# A nanobody on the strands and loop of a PaaI family thioesterase

The starting design is a 113-residue nanobody that lies across several β-strands and an adjoining loop of its target, a PaaI family thioesterase from Bacteroidales. All structures and binding effects described here are computed predictions, not measurements.

Target sequence: MEEKEHIHYDQFAKNSGIKLVEAKNGEAIAKMEIRNMHLNGLNLVHGGALFTLADFTLGAAVNSLGGAHVTMSASIHYVKSAKEGTLIGISKQVSAGRTIATYDVEIRLEATNDLIAIVRGNSFKKS

Starting nanobody: QVQLQESGGGLVQPGGSLRLSCAASGTLADRFALGWYRQAPGKERELVASIFGEDDTTYAESVEGRFTISRDNVKNTLYLQMNSLKPEDTAMYYCRDWQSGSWGQGTQVTVSS

Folding the sequences together gives this model.
Amino acid sequence: MEEKEHIHYDQFAKNSGIKLVEAKNGEAIAKMEIRNMHLNGLNLVHGGALFTLADFTLGAAVNSLGGAHVTMSASIHYVKSAKEGTLIGISKQVSAGRTIATYDVEIRLEATNDLIAIVRGNSFKKS
Amino acid sequence: QVQLQESGGGLVQPGGSLRLSCAASGTLADRFALGWYRQAPGKERELVASIFGEDDTTYAESVEGRFTISRDNVKNTLYLQMNSLKPEDTAMYYCRDWQSGSWGQGTQVTVSS
């Protein structure tokens, strides 16, 4: 099973407006234009939307190594609020074993390069 | 690690043109997300233009129609063509590789009558 096939069928990410820029050699970049659907009751980007972008980016990165992987655990730290513009998710591989990989994902605002959130996550290879 | 080096800045009169170059120590063809940012004295660094993938370009509203980002993977160089320069374009210009998080050291552009 190809890693790009899993990414192309991610309906939650698609409906959230997440676009894959590239996934190659265990790293990935994705982007999401902030729309009204992403905002919480304070008109700031919902923490769940930020997590979705980060989880998608992590999955794209690890699946570019081949096989099918799922997120086993992740923690997110929200550093700065955002309300408009384009968010960029950038993976950084911390380690990759045969079965378990660990990644950092930064979410930054394209216009200012401000750090909005950071995620550390672990993936598990299912097949 | 990608090392980035900008060049092509200088002093120019309003209405003039400059072409900035950013040389990369690695292979630019493998870079998915590149851009130019600028920082004027006392201000925050801000996006000027980006190119994600092959042709997904974004420009700051203040430069749209005047500046063009491009890349030459054979010469391993990212370019910013700046036309119709204005005093408010005066800043240190930095190239950025999103994938590695690297910045160049910057090249100064000064637009003065």
């Amino acid at each position: 099973m190809e890693e790009k096939e899993h990414i192309h069928y991610d309906q939650f990410a698609k409906n959230s407006g997440i676009k894959l820029v590239e996934a190659k050699n265990g790293e990935a970049i994705a982007k999401m234009e902030i729309r009204n659907m992403h905002l919480n009751g304070l008109n700031l980007v919902h923490g769940g939307a930020l997590f979705t972008l980060a989880d998608f980016t992590l999955g794209a990165a690890v699946n570019s190594l081949g096989g099918a992987h799922v997120t086993m655990s992740a923690s997110i730290h929200y550093v700065k609020s955002a309300k408009e513009g384009t968010l960029i998710g950038i993976s950084k591989q911390v380690s990759a074993g045969r079965t378990i990989a660990t990644y950092d994902v930064e979410i930054r605002l394209e216009a200012t390069n401000d750090l909005i959130a950071i995620v550390r996550g672990n993936s598990f290879k299912k097949s | 690690q990608v090392q980035l080096q900008e060049s092509g800045g200088g002093l120019v009169q309003p209405g003039g043109s400059l072409r900035l170059s950013c040389a990369a120590s690695g292979t630019l063809a493998d870079r998915f997300a590149l851009g130019w940012y600028r920082q004027a004295p006392g201000k925050e660094r801000e996006l000027v233009a980006s190119i994600f993938g092959e042709d997904d370009t974004t420009y700051a509203e203040s430069v749209e129609g005047r500046f063009t980002i491009s890349r030459d993977n054979v010469k391993n160089t990212l370019y910013l063509q700046m036309n119709s320069l204005k005093p408010e374009d005066t800043a240190m210009y930095y190239c950025r590789d999103w994938q590695s998080g690297s910045w160049g050291q910057g090249t100064q552009v000064t637009v003065s009558s």

Numbering runs sequentially along each chain, without an antibody scheme. In the middle of the interface, Trp98 of the binder's CDR3 rests against target Ile88, Ile90, Arg108, Glu110 and Asn113. Phe52 of CDR2 covers target Val21, Lys31 and Ile88, while CDR1 meets target Glu22 and Lys24. Framework residues Tyr37, Leu47 and Trp103 hold the target loop from Glu110 to Asn113.

Each step mutates the incumbent, the best design so far, and is compared with it.

## The centre of the site and the CDR1 edge

Step 1 combines F32D, S50R and W98H, for a large predicted loss in affinity. In the incumbent, Phe32 leans on target Glu22 and Lys24, Ser50 hydrogen-bonds to target Glu110, and Trp98 covers the central isoleucines. The variant has no reliable placement, so its contacts are unknown. An aspartate near Glu22 could be repelled, but any of the mutations might be responsible.

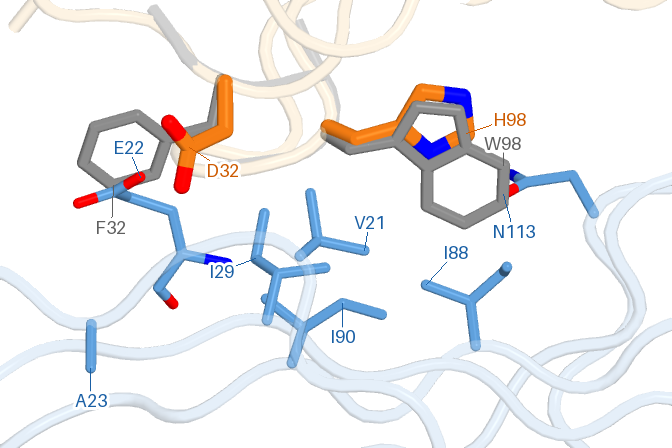
W98H and F32D are overlaid on the earlier pose near target Glu22, Ile88 and Ile90, with old side chains gray, new ones orange and target residues blue. Throughout, dashed lines are the polar contacts of just the one model drawn; the discussion ignores those that don't recur across predictions.

Under F32M and R96D in step 2, predicted affinity moves sharply downward. Binder Arg96 hydrogen-bonds to target Asn113 but sits near the like-charged Arg108, so an acid looks reasonable on paper. However, aspartate is much shorter, and methionine removes the ring that lay against target Glu22 and Lys24. With no trustworthy pose, neither explanation can be checked.

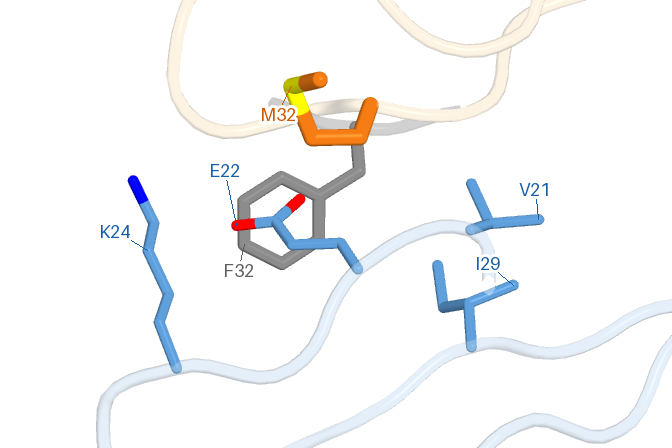
F32M is shown beside target Val21, Glu22, Lys24 and Ile29.

## The CDR3 flank

In step 3, one would expect the G101Y variant to bind far more weakly than the incumbent. Binder Gly101 makes no consistent target contact, yet with tyrosine there the nanobody no longer docks convincingly. The ring may be hard to accommodate, or it may change how CDR3 folds.

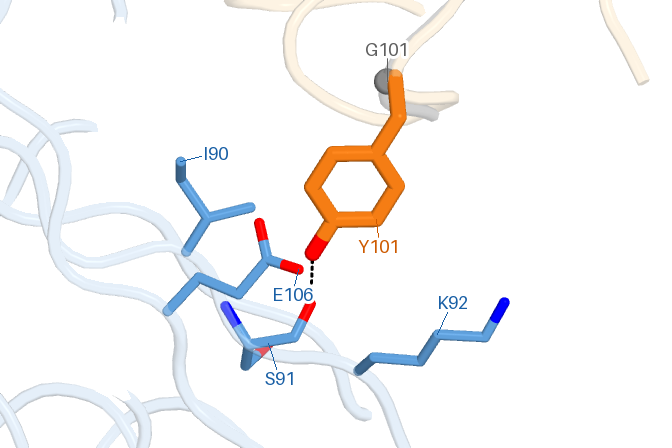
G101Y is shown with target Ile90, Ser91, Lys92 and Glu106.

Step 4, G101W, is predicted to be strongly affinity-reducing. Tryptophan replaces the same uncommitted glycine, and again the binding mode becomes uncertain. Together, these single mutations suggest that a position without contacts need not have room for a bulky aromatic.

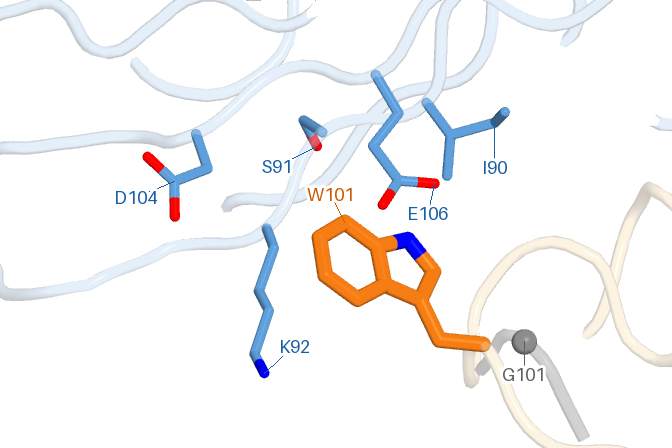
G101W is shown near target Ile90, Lys92, Asp104 and Glu106.

## The polar rim and CDR2

Given D30I, T58V and S100N in step 5, the model expects greatly diminished binding. Binder Asp30 forms a salt bridge with target Lys24, which isoleucine cannot do. Binder Thr58 and Ser100 only graze target Glu110 and Lys92, respectively. Losing the charge pair is a plausible cost, though the variant cannot be positioned well enough to tell.

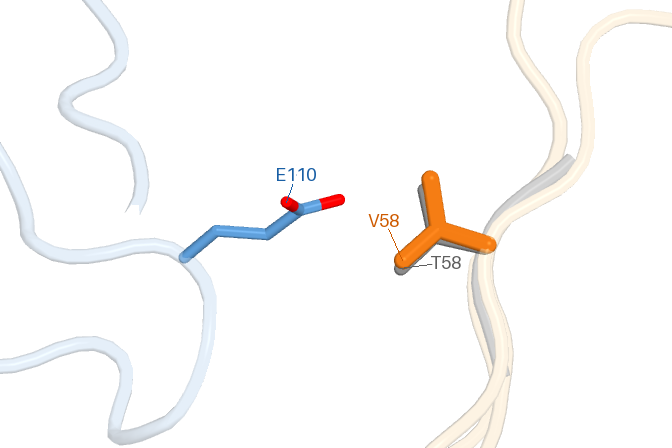
T58V is overlaid on the earlier pose beside target Glu110.

Per the model, S50Y with S100D in step 6 probably impairs recognition severely. Tyrosine keeps a hydroxyl but carries it much farther out than Ser50, which may spoil the hydrogen bond to target Glu110. Binder Asp100 could in principle pair with target Lys92, but no dependable pose shows it doing so.

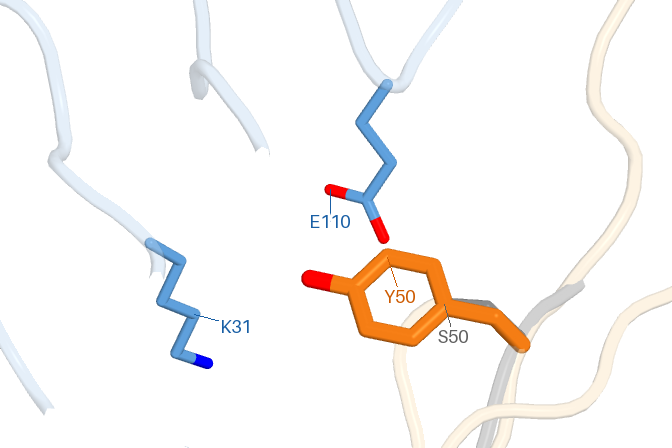
S50Y is overlaid on the earlier pose with target Lys31 and Glu110.

Step 7 pairs G53D with D56T and gives a large computed loss in affinity. Binder Gly53 brushes target Val21, and Asp56 forms a salt bridge with target Lys31. Putting a charge beside valine while taking one away from lysine seems a poor exchange, although the new contacts are unresolved. The starting design remains the incumbent.

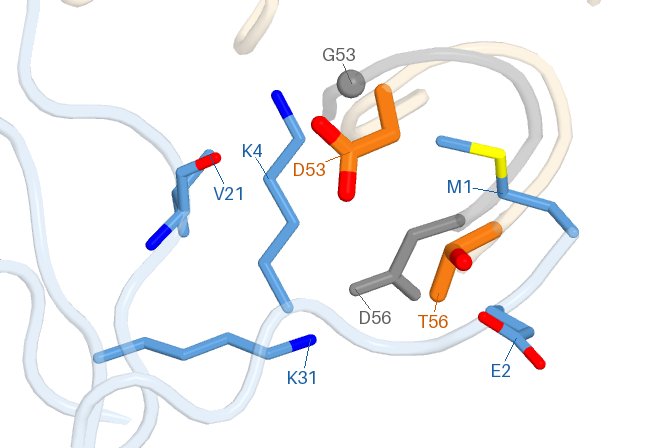
G53D and D56T are shown with target Val21, Lys31 and residues near the target's N-terminus.

## The isoleucine patch and Arg108

Under F52M and W98Y in step 8, predicted affinity moves upward. Binder Met52 keeps the phenylalanine's contacts with target Val21 and Ile88 but lets go of Lys31. Tyr98 packs only against target Ile90, a much smaller footprint than the tryptophan's. Elsewhere, binder Ala33 now meets target Ile29, and binder Tyr37 meets target Asn113.

A flexible chain and a smaller ring may let the neighbouring surface settle closer, though neither mutation can be credited alone. Both are carried forward.

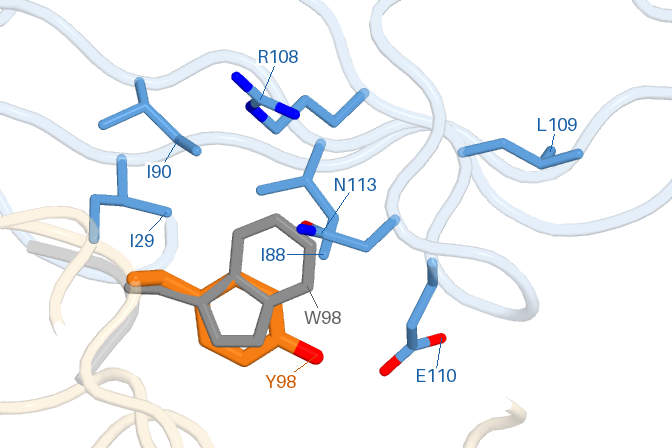
W98Y is shown among target Ile88, Ile90, Arg108, Glu110 and Asn113.

In step 9, one would expect the F32V, G53V and Y98M variant to bind much more weakly than the new incumbent. It removes the rings that touch target Glu22 and Ile90 and adds a branched side chain where glycine skims target Val21. Lost packing or crowding could each contribute, but the model finds no clear binding mode.

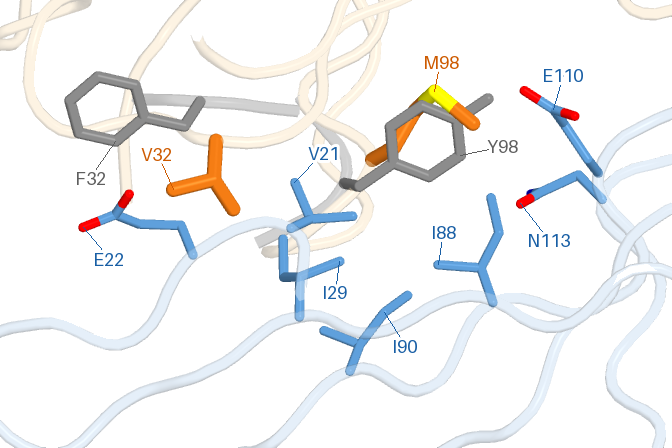
Y98M and F32V are overlaid on the earlier pose near target Glu22, Ile29, Ile88 and Ile90.

Step 10, R96W, is predicted to be affinity-enhancing. Binder Arg96 packs against and hydrogen-bonds to target Asn113, at the price of sitting near target Arg108. Trp96 gives up the hydrogen bond and packs against both residues. The likely benefit is that a broad, neutral ring turns a repulsive neighbour into a packing partner, something the aspartate of step 2 could not offer in the same way. This gain belongs to a single mutation, and Trp96 joins the incumbent.

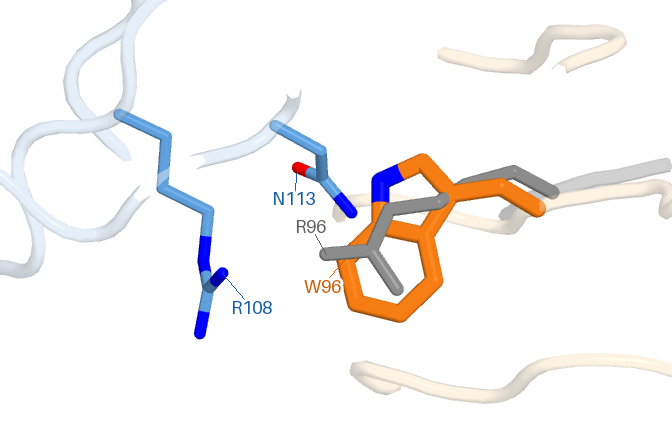
R96W is shown beside target Arg108 and Asn113.

## Across CDR1 and CDR3

Given F32Y, A33S and G101S in step 11, the model expects improved binding. CDR1 actually loosens: Tyr32 lacks the phenylalanine's steady contact with target Glu22, and Ser33 only skims target Ile29, where alanine packed. Ser101, however, hydrogen-bonds to target Lys92 and Glu106, whereas glycine scarcely reached Lys92. A small hydroxyl that can both donate and accept suits that pair of opposite charges.

Binder Met52 and Thr58 also engage target Lys31, and Asp56 packs against target Val21. Binder Ser50 loses its bond to target Glu110, and Gln99 leaves target Ile29. Ser101 is an attractive explanation but is not tested alone, and all three mutations are kept.

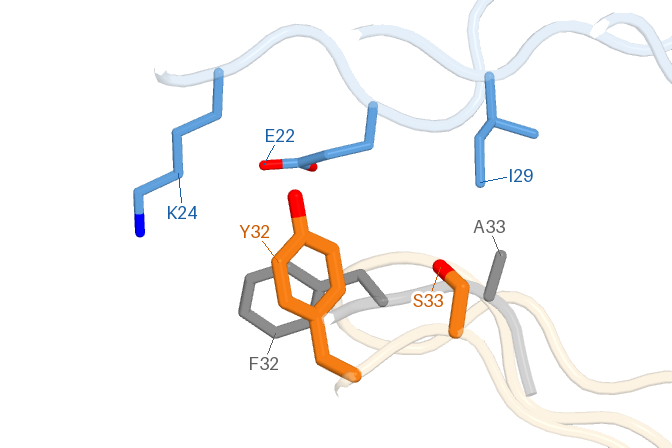
F32Y and A33S are shown near target Glu22, Lys24 and Ile29, with the old binder overlaid on the new pose.

Per the model, S33G, W96R and Y98W in step 12 probably impair recognition greatly. Gly33 touches target Ile29 as lightly as serine did. Trp98 spreads over its original broad footprint, where the incumbent's tyrosine now rests only on target Ile88. Arg96, though, trades packing for renewed repulsion with target Arg108, while binder Tyr37 and Met52 lose their packing against target Thr112 and Lys31, respectively. The result agrees with step 10 and shows that a wider footprint at one residue need not mean a better interface.

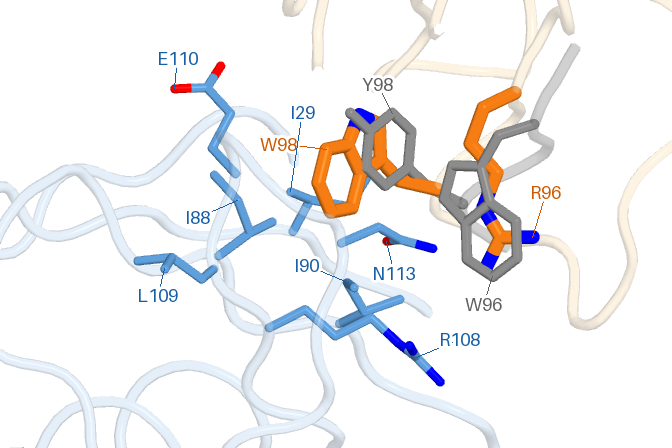
Y98W and W96R are shown with target Ile88, Ile90, Arg108, Glu110 and Asn113.

Step 13 brings Y32I, Y98N and S100R, for a large predicted loss in affinity. Binder Ile32 gains packing against target Glu22 and Ile29, and Arg100, like the serine before it, hardly reaches target Lys92. Asn98 touches target Ile90 instead of Ile88, and a small polar amide is probably a poor cover for this greasy patch. Binder Thr58 also loses its hydrogen bond to target Lys31, and Gln99 comes off target Glu27.

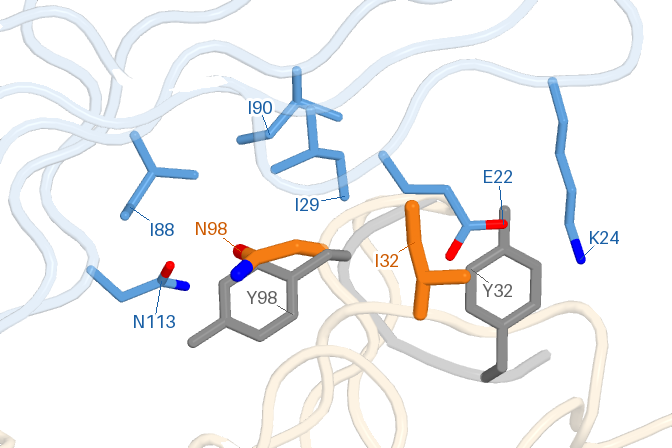
Y98N and Y32I are shown near target Glu22, Ile29, Ile88 and Ile90.

Under Y32R and Y98N in step 14, modelled affinity falls steeply. Unlike the disengaged tyrosine, Arg32 forms a salt bridge with target Glu22, but it also approaches the like-charged Lys24. Asn98 packs against target Ile90 and hydrogen-bonds to target Arg108 and, through backbone, Lys92. It again leaves Ile88, and the same Thr58 and Gln99 contacts disappear. The shared Y98N is the natural suspect, although position 32 changes both times.

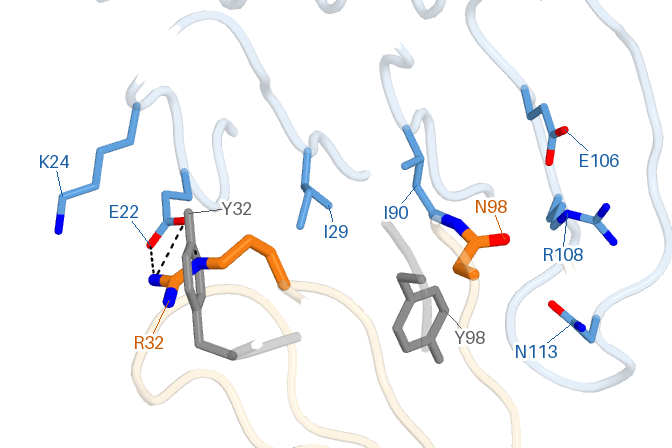
Y98N and Y32R are shown with target Glu22, Lys24, Ile90 and Arg108.

## Around target Lys92 and Glu106

In step 15, one would expect the Y98F and S101E variant to bind more weakly than the incumbent. Phe98 keeps target Ile88 and adds Ile90. Glu101 replaces the serine's hydrogen bonds with salt bridges to target Lys92 and Arg108, but lies close to target Glu106. That repulsion, along with packing lost at binder Tyr37, Met52 and Asp56, may outweigh the new charge pairs.

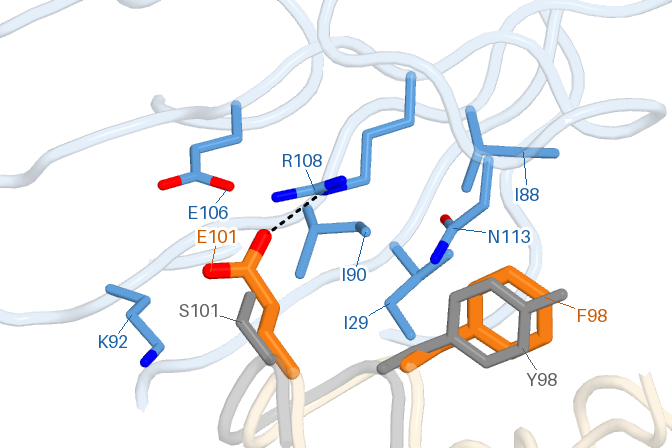
S101E and Y98F are shown among target Ile88, Ile90, Lys92, Glu106 and Arg108.

Given S100E and S101F in step 16, the model expects diminished binding. Glu100 turns a glancing contact with target Lys92 into a salt bridge, and Phe101 exchanges hydrogen bonds for packing against target Ile90, Lys92 and Glu106. Meanwhile, binder Gln99 loses its packing against target Glu27 and its hydrogen bonds to target Ser91 and Lys92. The larger side chains may be lifting their neighbour off the strand.

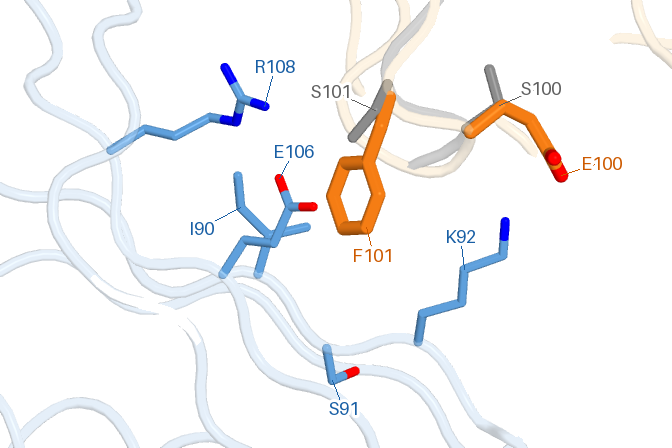
S101F and S100E are shown beside target Ile90, Ser91, Lys92 and Glu106.

## The whole interface

The best design is the one from step 11, carrying F32Y, A33S, F52M, R96W, W98Y and G101S. It is predicted to bind far better than the start, with a confidently modelled interface.

Final nanobody: QVQLQESGGGLVQPGGSLRLSCAASGTLADRYSLGWYRQAPGKERELVASIMGEDDTTYAESVEGRFTISRDNVKNTLYLQMNSLKPEDTAMYYCWDYQSSSWGQGTQVTVSS

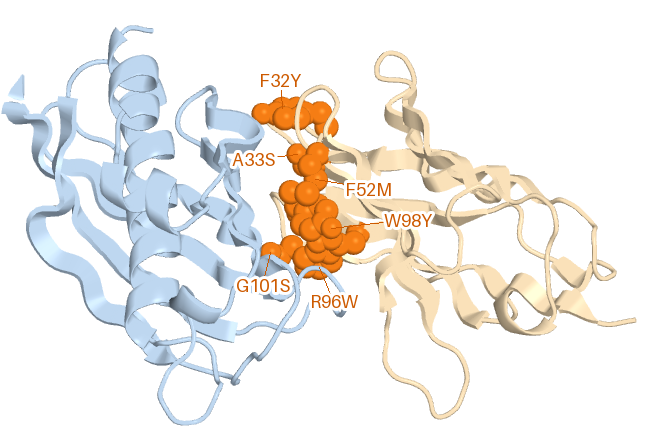
The final complex is shown with the target pale blue, the binder pale orange and side chains that differ from the start as orange spheres.

The predictions favor a binder that covers the target's hydrophobic strand residues and meets the surrounding charges selectively. The clearest preference is for tryptophan over arginine at binder position 96, against target Arg108 and Asn113. Supported only in combination are a flexible hydrophobic Met52 and an aromatic Tyr98 over target Ile88, and a small polar Ser101 between target Lys92 and Glu106.

Unchanged residues carry much of the rest. Binder Asp56 and Thr58 offer an acid and a hydroxyl to target Lys31, and Gln99 hydrogen-bonds along the target strand at Ser91 and Lys92. Framework Tyr37, Glu44, Leu47 and Trp103 hold the target's loop.

The predictions argue against bulky aromatics at binder position 101 and positive charge at 96, and more tentatively against an acid at 101 or a small polar residue at 98. They favor preserving this network over adding a local salt bridge that unsettles it.